Target, small nuclear ribonucleoprotein Sm D2 from leotiomyceta: MVDAKIQELMSKPRSELTEYEVAQVEEHELTTGPLSILQTAVRSRTQVLISCRNNRKILARVKAFDRHCNMVLENAKEMWTETPRLSNGSMGRKVNKDRFISKLFLRGDSVILVLLS

Starting antibody Fv, numbered sequentially along each chain: VH: DVQLQESGPSLVKPSQTLSLTCSVTGDTRRSVLWSWIRKFPGNRLEYMGYVTYKDDTLYNPSLKSRISITRDTSKNQYYLDLNSVTTEDTATYYCANNAPEYWGQGTLVTVSA VL: DIVLTQSPATLSVTPGNSVSLSCRASQSVFSLLHWYQQKSHESPRLLIKAASTRVSGIPSRFSGSGSGTDFTLSINSVETEDFGMYFCQQLFGDPWTFGGGTKLEIK

In silico complex, binder last:
């Protein structure tokens, strides 16, 4: 059951809340919503797998995030597949690519899913 | 823990649409996608597709024109619709959360005239 | 699709002995590979995620190793409850795919 106090706070405009009350609502949203995986990952320092809309997958440690899934990632391994075009115009075999990025800011709107690895 | 239960018909005629429901209970705070997987006679598993908490979908290309995966968050239910079935669609159908992590008990669907 | 080839198809073992099950991918899946156990009349059970991470509650006699294209599930001192089907699954390429399975049976 959601705390009755939190329900009352969530029913009010943010402009009517104290700074402390806003912090309480934000903590509730991060710990009980679908993004609680990111909170767990930061606290336990575990890697996550992130699928992005550009067909990239990222394996990284999450250093920080916000409620919009914007993330600061560390030691990110970006992985994807390319299909090269052959000289005769046909498609070649798929080739897996990766690159290492020591620090990466990832926009939340590019994220499809996040899984703990 | 998350509990998942498949429900729907056990017998479907060819050319009809197979419609299944996955009912989910338990602690879903860490569930970010819901999947349908099937197991054919002979123990071959096929990942059919998923729907995420943002309603993004990914479908196996072998099923793309026939499959729809949807959800009703007010009921904590997830749905599989598979159109134009043939006897080759006879399988045990599972729903699962995440990649998969927890699986339902499975439901056998037979497609026959 | 990324093809996962599991070998052997059937593995007969006397309880108490150790075994290794192989999963080979047609292209690199990095470390993005899960292992499942499915006993008769049961749903699959996740054993190992991300090639080597044992899921909470899974006995320590199960372990996973490998990366890229070659992966191994090891069971030290097989117990009678371990007999059944074992599947690998990759999570790198879309669609996600499963191996054909290895049946572990009593010798």
């Amino acid at each position: 059951m959601v705390d009755a106090k939190i329900q009352e706070l969530m029913s009010k405009p943010r402009s009517e809340l104290t700074e402390y009350e806003v912090a309480q609502v934000e903590e509730h949203e991060l710990t009980t919503g679908p993004l609680s995986i990111l909170q767990t990952a930061v606290r336990s320092r575990t890697q996550v797998l992130i699928s992005c809309r550009n067909n990239r997958k990222i394996l990284a440690r999450v250093k920080a995030f916000d409620r919009h899934c914007n993330m600061v990632l560390e030691n990110a391994k970006e992985m994807w597949t390319e299909t090269p075009r052959l000289s005769n115009g046909s498609m070649g075999r798929k080739v897996n690519k990766d690159r290492f990025i020591s620090k990466l800011f990832l926009r939340g709107d590019s994220v499809i899913l996040v899984l703990l690895s | 823990d998350v509990q998942l239960q498949e429900s729907g018909p056990s017998l479907v005629k060819p050319s009809q649409t197979l419609s299944l429901t996955c009912s989910v209970t338990g602690d879903t705070r860490r569930s970010v996608l819901w999947s349908w997987i099937r197991k054919f006679p002979g123990n071959r598993l096929e990942y059919m597709g998923y729907v995420t908490y943002k309603d993004d979908t990914l479908y196996n290309p072998s099923l793309k024109s026939r499959i729809s995966i949807t959800r009703d968050t007010s009921k904590n239910q997830y749905y599989l619709d598979l159109n134009s079935v043939t006897t080759e669609d006879t399988a045990t159908y599972y729903c699962a959360n995440n990649a998969p992590e927890y699986w339902g008990q499975g439901t056998l669907v037979t497609v026959s005239a | 699709d990324i093809v996962l080839t599991q070998s052997p198809a059937t593995l007969s073992v006397t309880p108490g002995n150790s075994v290794s099950l192989s999963c080979r991918a047609s292209q690199s899946v990095f470390s993005l590979l899960h292992w499942y156990q499915q006993k008769s009349h049961e749903s699959p059970r996740l054993l190992i995620k991300a090639a080597s991470t044992r899921v909470s509650g899974i006995p320590s006699r199960f372990s996973g190793s490998g990366s890229g294209t070659d992966f191994t599930l090891s069971i030290n001192s097989v117990e009678t409850e371990d007999f059944g089907m074992y599947f690998c699954q990759q999570l790198f390429g879309d669609p996600w795919t499963f191996g054909g399975g290895t049946k572990l049976e009593i010798k």

All structures and effects described here came from computational prediction and may not reflect real binding.

The first candidate was heavy K54H, and its predicted binding outlook was negative. The CDR-H2 lysine had only grazed target G108 and V111, and histidine grazed R53, V111 and I112. Such faint contacts did not explain the loss. The starting sequence remained the working design.

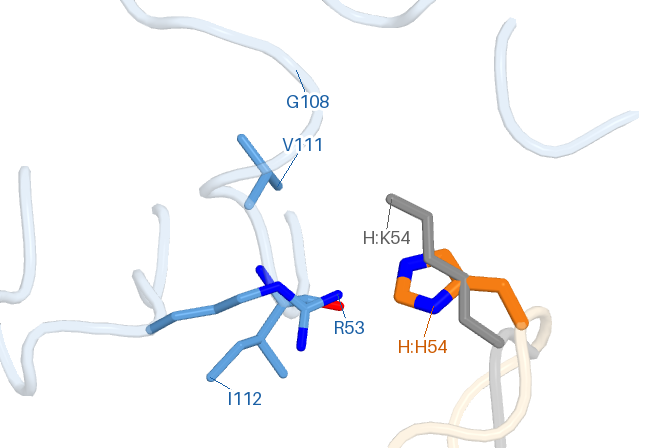
Heavy K54H near target R53, G108, V111 and I112, with the old side chain gray, the new one orange and the target blue. Here and below, any dashes link polar atoms that lie close in one sampled model; only those that persist from model to model count as bonds in the text.

Heavy R29W/R30G was predicted to impair binding greatly. In CDR-H1, R29 had packed on target T32 and made a backbone hydrogen bond to S36, while R30 hydrogen-bonded to helical T40. The candidate had no reliable pose. Added bulk or a looser loop could have been responsible.

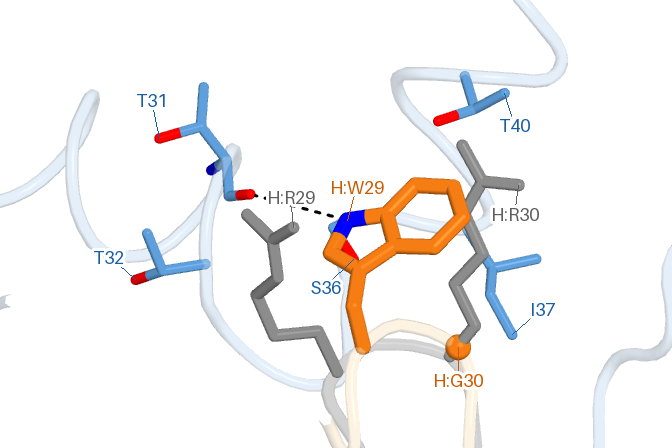
Heavy R29W/R30G with target T32, S36, I37 and T40.

Predicted affinity after light K49R/D94F stood far below that of the working design. Framework K49 had brushed target L116 and S117, and D94 in CDR-L3 had formed a salt bridge with target K57. No dependable complex emerged. Losing the charge pair was a plausible cause, though the replacements were not separated.

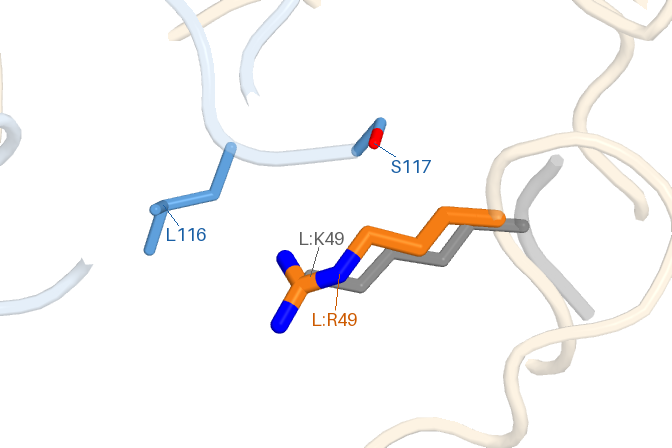
Light K49R beside target L116 and S117.

Light D94N was computed against the working design and came out negative for binding. Asparagine kept roughly the shape of aspartate but lacked the charge to pair with target K57, and the pose became uncertain. This single replacement suggested that the charge itself mattered.

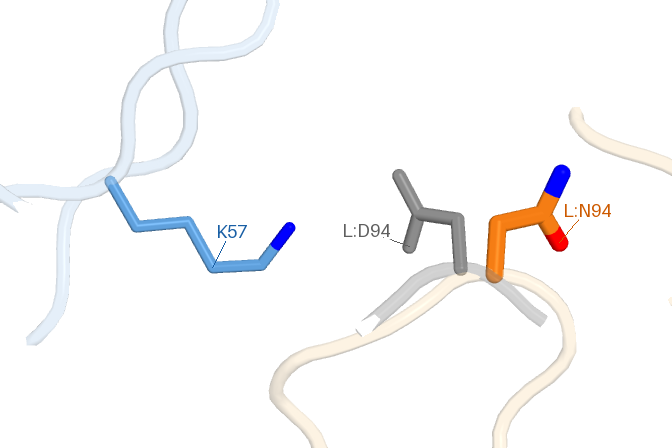
Light D94N beside target K57.

The heavy R30I/light L91P candidate was expected to bind far less tightly than the working design. Isoleucine could not repeat the arginine's hydrogen bond to target T40. L91 had barely reached target L49 and K57, but proline may have distorted CDR-L3. With no trustworthy pose, neither explanation could be checked.

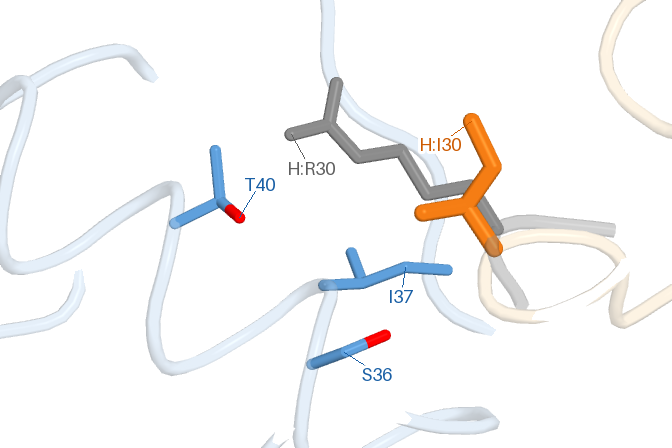
Heavy R30I with target S36, I37 and T40.

For light S31F/F92N, the predicted outlook was strongly negative. S31 in CDR-L1 had only skimmed target L59, whereas F92 in CDR-L3 had packed on M79, W80 and N96 and made a backbone hydrogen bond to K57. The candidate could not be placed confidently. Removing that well-packed ring may have been costly, although the new bulk at 31 could also have contributed.

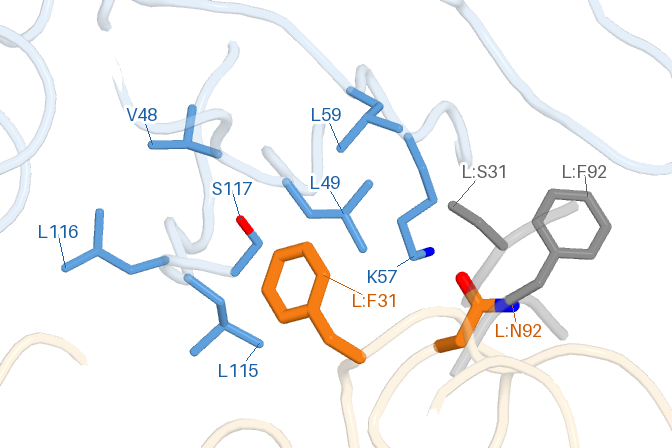
Light S31F/F92N among target L49, K57, L59, L115 and S117.

Heavy R30Y/D56R sharply weakened modelled binding. R30 had hydrogen-bonded to target T40, and D56 in CDR-H2 had formed a salt bridge with target R53. No firm pose was found. An arginine facing R53 would probably be repelled, but its effect was not isolated from the tyrosine's.

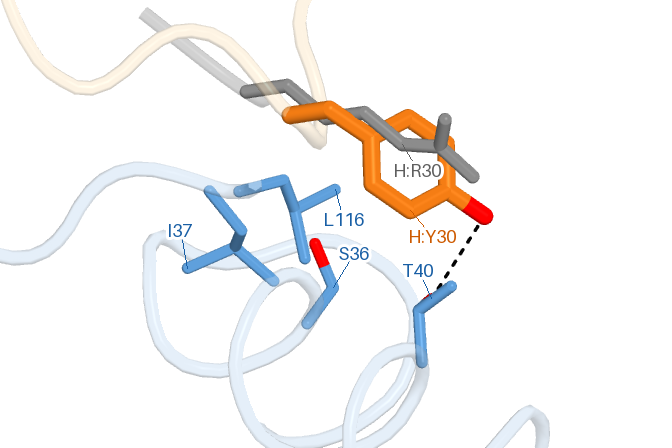
Heavy R30Y with target S36, I37, T40 and L116.

After light W96R, expected affinity fell far below that of the working design, and the binding geometry was unresolved. The tryptophan had hardly touched target L115, so direct contact explained little. This CDR-L3 position usually packs against the heavy chain, and a charge there may have unsettled the pairing.

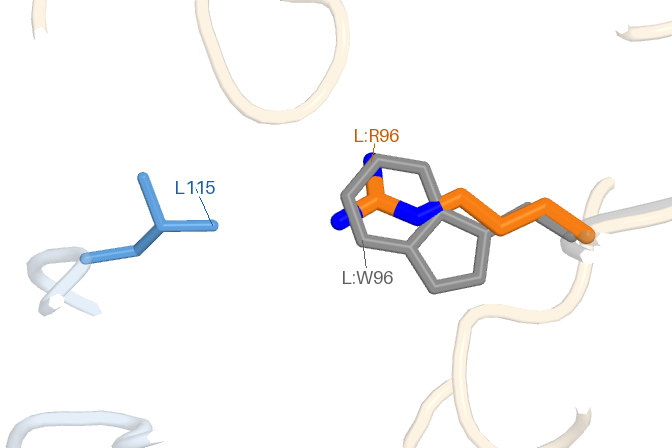
Light W96R near target L115.

Computed against the working design, light A50Y was positive for binding. The CDR-L2 alanine had packed only on target S117. Tyrosine kept that contact and reached L49 on a target strand, so the longer side chain with its polar tip apparently made better use of this site. The candidate became the working design.

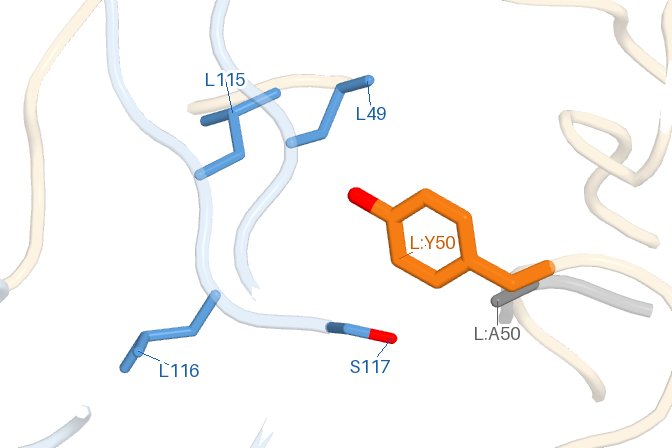
Light A50Y with target L49, L115, L116 and S117.

Heavy T52K/light L32D was expected to bind much more weakly than the working design. T52 in CDR-H2 had just brushed target I112, while L32 in CDR-L1 had rested on target L49, L59 and M79. The candidate gave no convincing pose. A carboxylate would suit that hydrophobic patch poorly, though the lysine may have shared the blame.

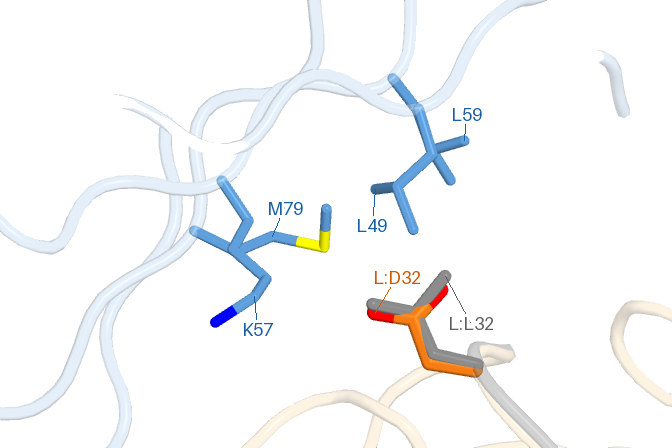
Light L32D, laid onto the earlier design's pose, with target L49, K57, L59 and M79.

Heavy S31L had a positive predicted binding outlook. The CDR-H1 serine had made no steady contact, and leucine only grazed target G33. Nearby, heavy R30 regained a hydrogen bond to T40 but stopped packing on I37. Heavy R29 lost its backbone bond to S36, and heavy N98 its packing on L115. These mixed shifts did not explain the gain. The replacement was carried forward.

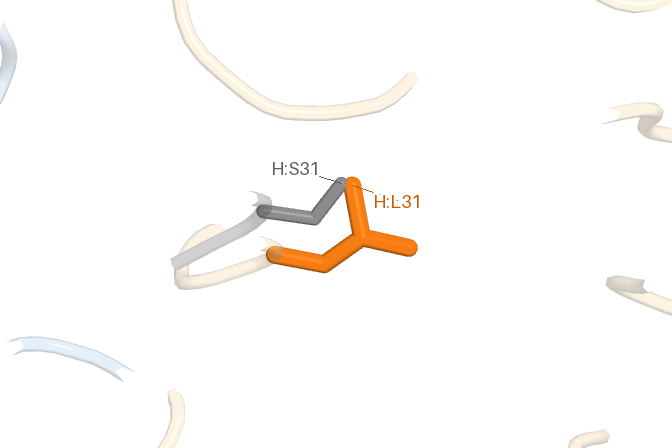
Heavy S31L, with no target residue close enough to be drawn.

Light L32V reduced predicted binding. Valine still packed on target L49 and M79, as leucine had. Light Y50 gained contact with target L59, while light F92 lost contact with N96. The shorter, beta-branched side chain may have filled the patch less well, and leucine was kept.

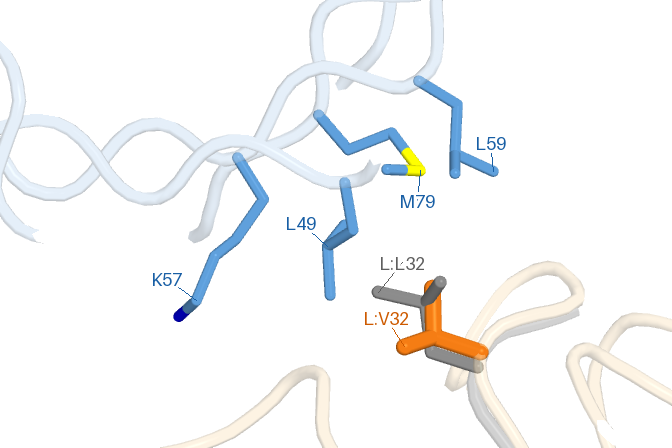
Light L32V with target L49, K57, L59 and M79.

Modelled affinity after light F30V/Y50W lay far below that of the working design. Valine kept the phenylalanine's contacts with target K77, M79 and D98 but lost N96. Tryptophan added packing on L115 and a hydrogen bond to S117, giving up the bond that tyrosine by then made to the L116 backbone. Light K49 took up that bond, heavy R30 and D56 gained packing, and heavy L33 lost target L113. The smaller side chain at 30 or the larger one at 50 could have caused the drop.

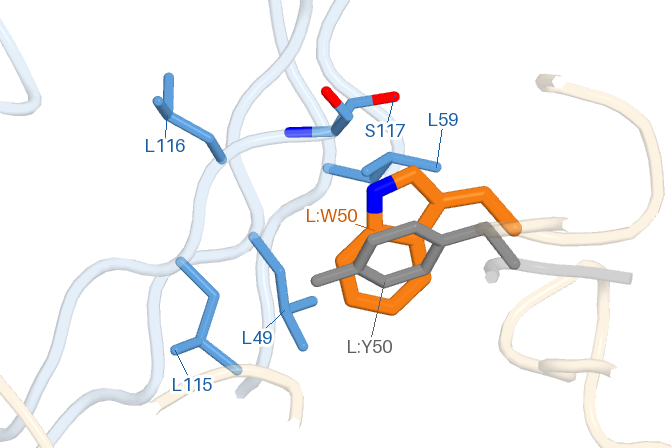
Light Y50W with target L49, L59, L115, L116 and S117.

The computed outcome of light Y50N was about flat for binding. Asparagine gave up the tyrosine's packing on target L49 and S117 but hydrogen-bonded to S117, and light K49 took over the bond to the L116 backbone. Polar contacts apparently compensated, so a ring was not essential here. Tyrosine stayed in the working design.

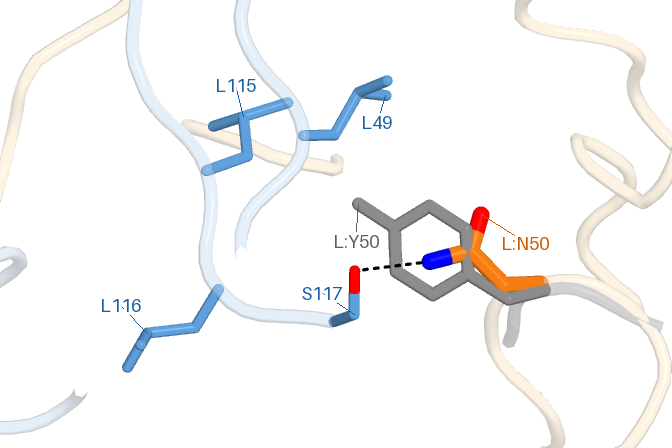
Light Y50N with target L49, L115, L116 and S117.

The light Q27L/S31R candidate was predicted to bind more tightly than the working design. In CDR-L1, Q27 had by then only skimmed target N96, and S31 had skimmed L59. Leucine packed on K94 and N96, while arginine lay against L59 and hydrogen-bonded to Q47 and S117. Light F30 also gained packing on K97, light F92 on K57 and heavy R30 on T40. Both replacements turned marginal contacts into fuller ones, so neither could take sole credit. Both were carried forward.

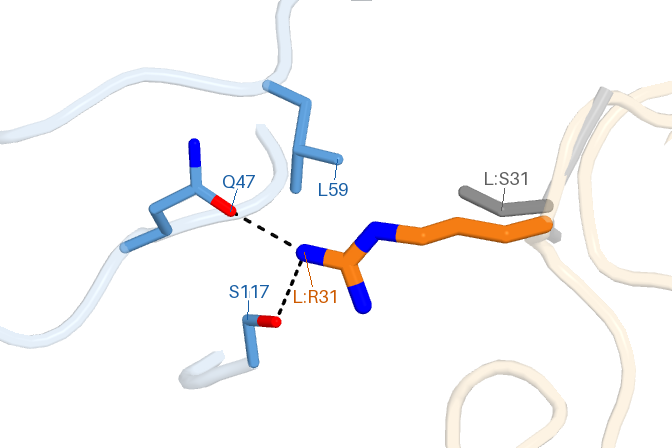
Light S31R with target Q47, L59 and S117.

For heavy R30N/A99G, the predicted outlook was about neutral. Asparagine traded the arginine's packing on target T40 for a hydrogen bond to S36. In CDR-H3, glycine grazed target L115 as alanine had, and heavy N98 regained packing there. Arginine therefore seemed dispensable at heavy 30, at least in this pairing. The working design was unchanged.

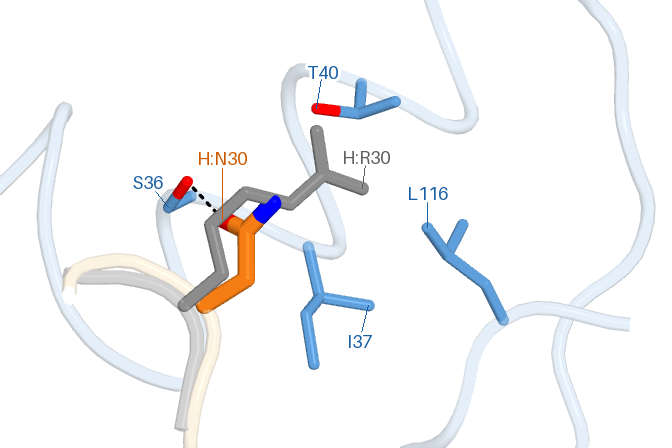
Heavy R30N with target S36, I37, T40 and L116.

The best design combined heavy S31L with light Q27L/S31R/A50Y. It had a confidently modelled interface and was predicted to bind far better than the start.

Final sequence: VH: DVQLQESGPSLVKPSQTLSLTCSVTGDTRRLVLWSWIRKFPGNRLEYMGYVTYKDDTLYNPSLKSRISITRDTSKNQYYLDLNSVTTEDTATYYCANNAPEYWGQGTLVTVSA VL: DIVLTQSPATLSVTPGNSVSLSCRASLSVFRLLHWYQQKSHESPRLLIKYASTRVSGIPSRFSGSGSGTDFTLSINSVETEDFGMYFCQQLFGDPWTFGGGTKLEIK

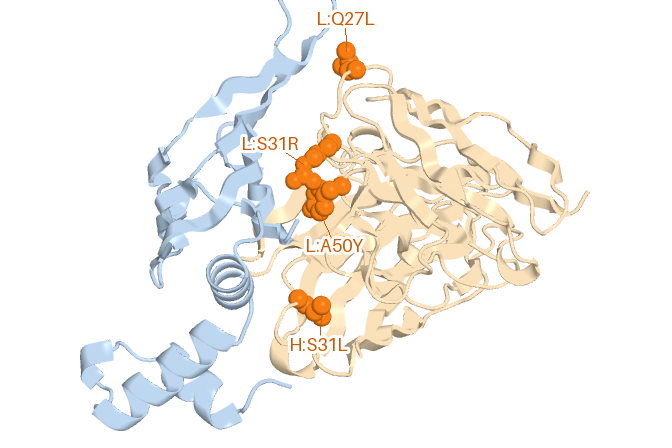
The final complex, with the target pale blue, the binder pale orange and the side chains that differ from the start as orange spheres.

Overall, the predictions favored hydrophobic cover of the target's strands, edged with polar contacts. Light F30, L32 and F92 surrounded target M79, with leucine preferred to valine at 32. Light 50 accepted tyrosine or asparagine, both able to hydrogen-bond near target L116 and S117. Leucine at light 27 and arginine at light 31 together extended the contact toward target K94 and Q47. Light 94 favored a negative charge opposite target K57, and heavy D56 made a similar pair with R53, though it was never tested alone.

On the heavy chain, R29, V32 and Y53 covered target T32 to P34, and L33 joined light W96 on target L113. Heavy 30 worked with arginine or asparagine against the target helix, and leucine was favored over serine at heavy 31 for unclear reasons.

The clearest replacements to avoid were light D94N, W96R and L32V, and heavy K54H. Removing the rings at light 30 or 92, or putting a charge at light 32, also accompanied large predicted losses, but only in paired replacements.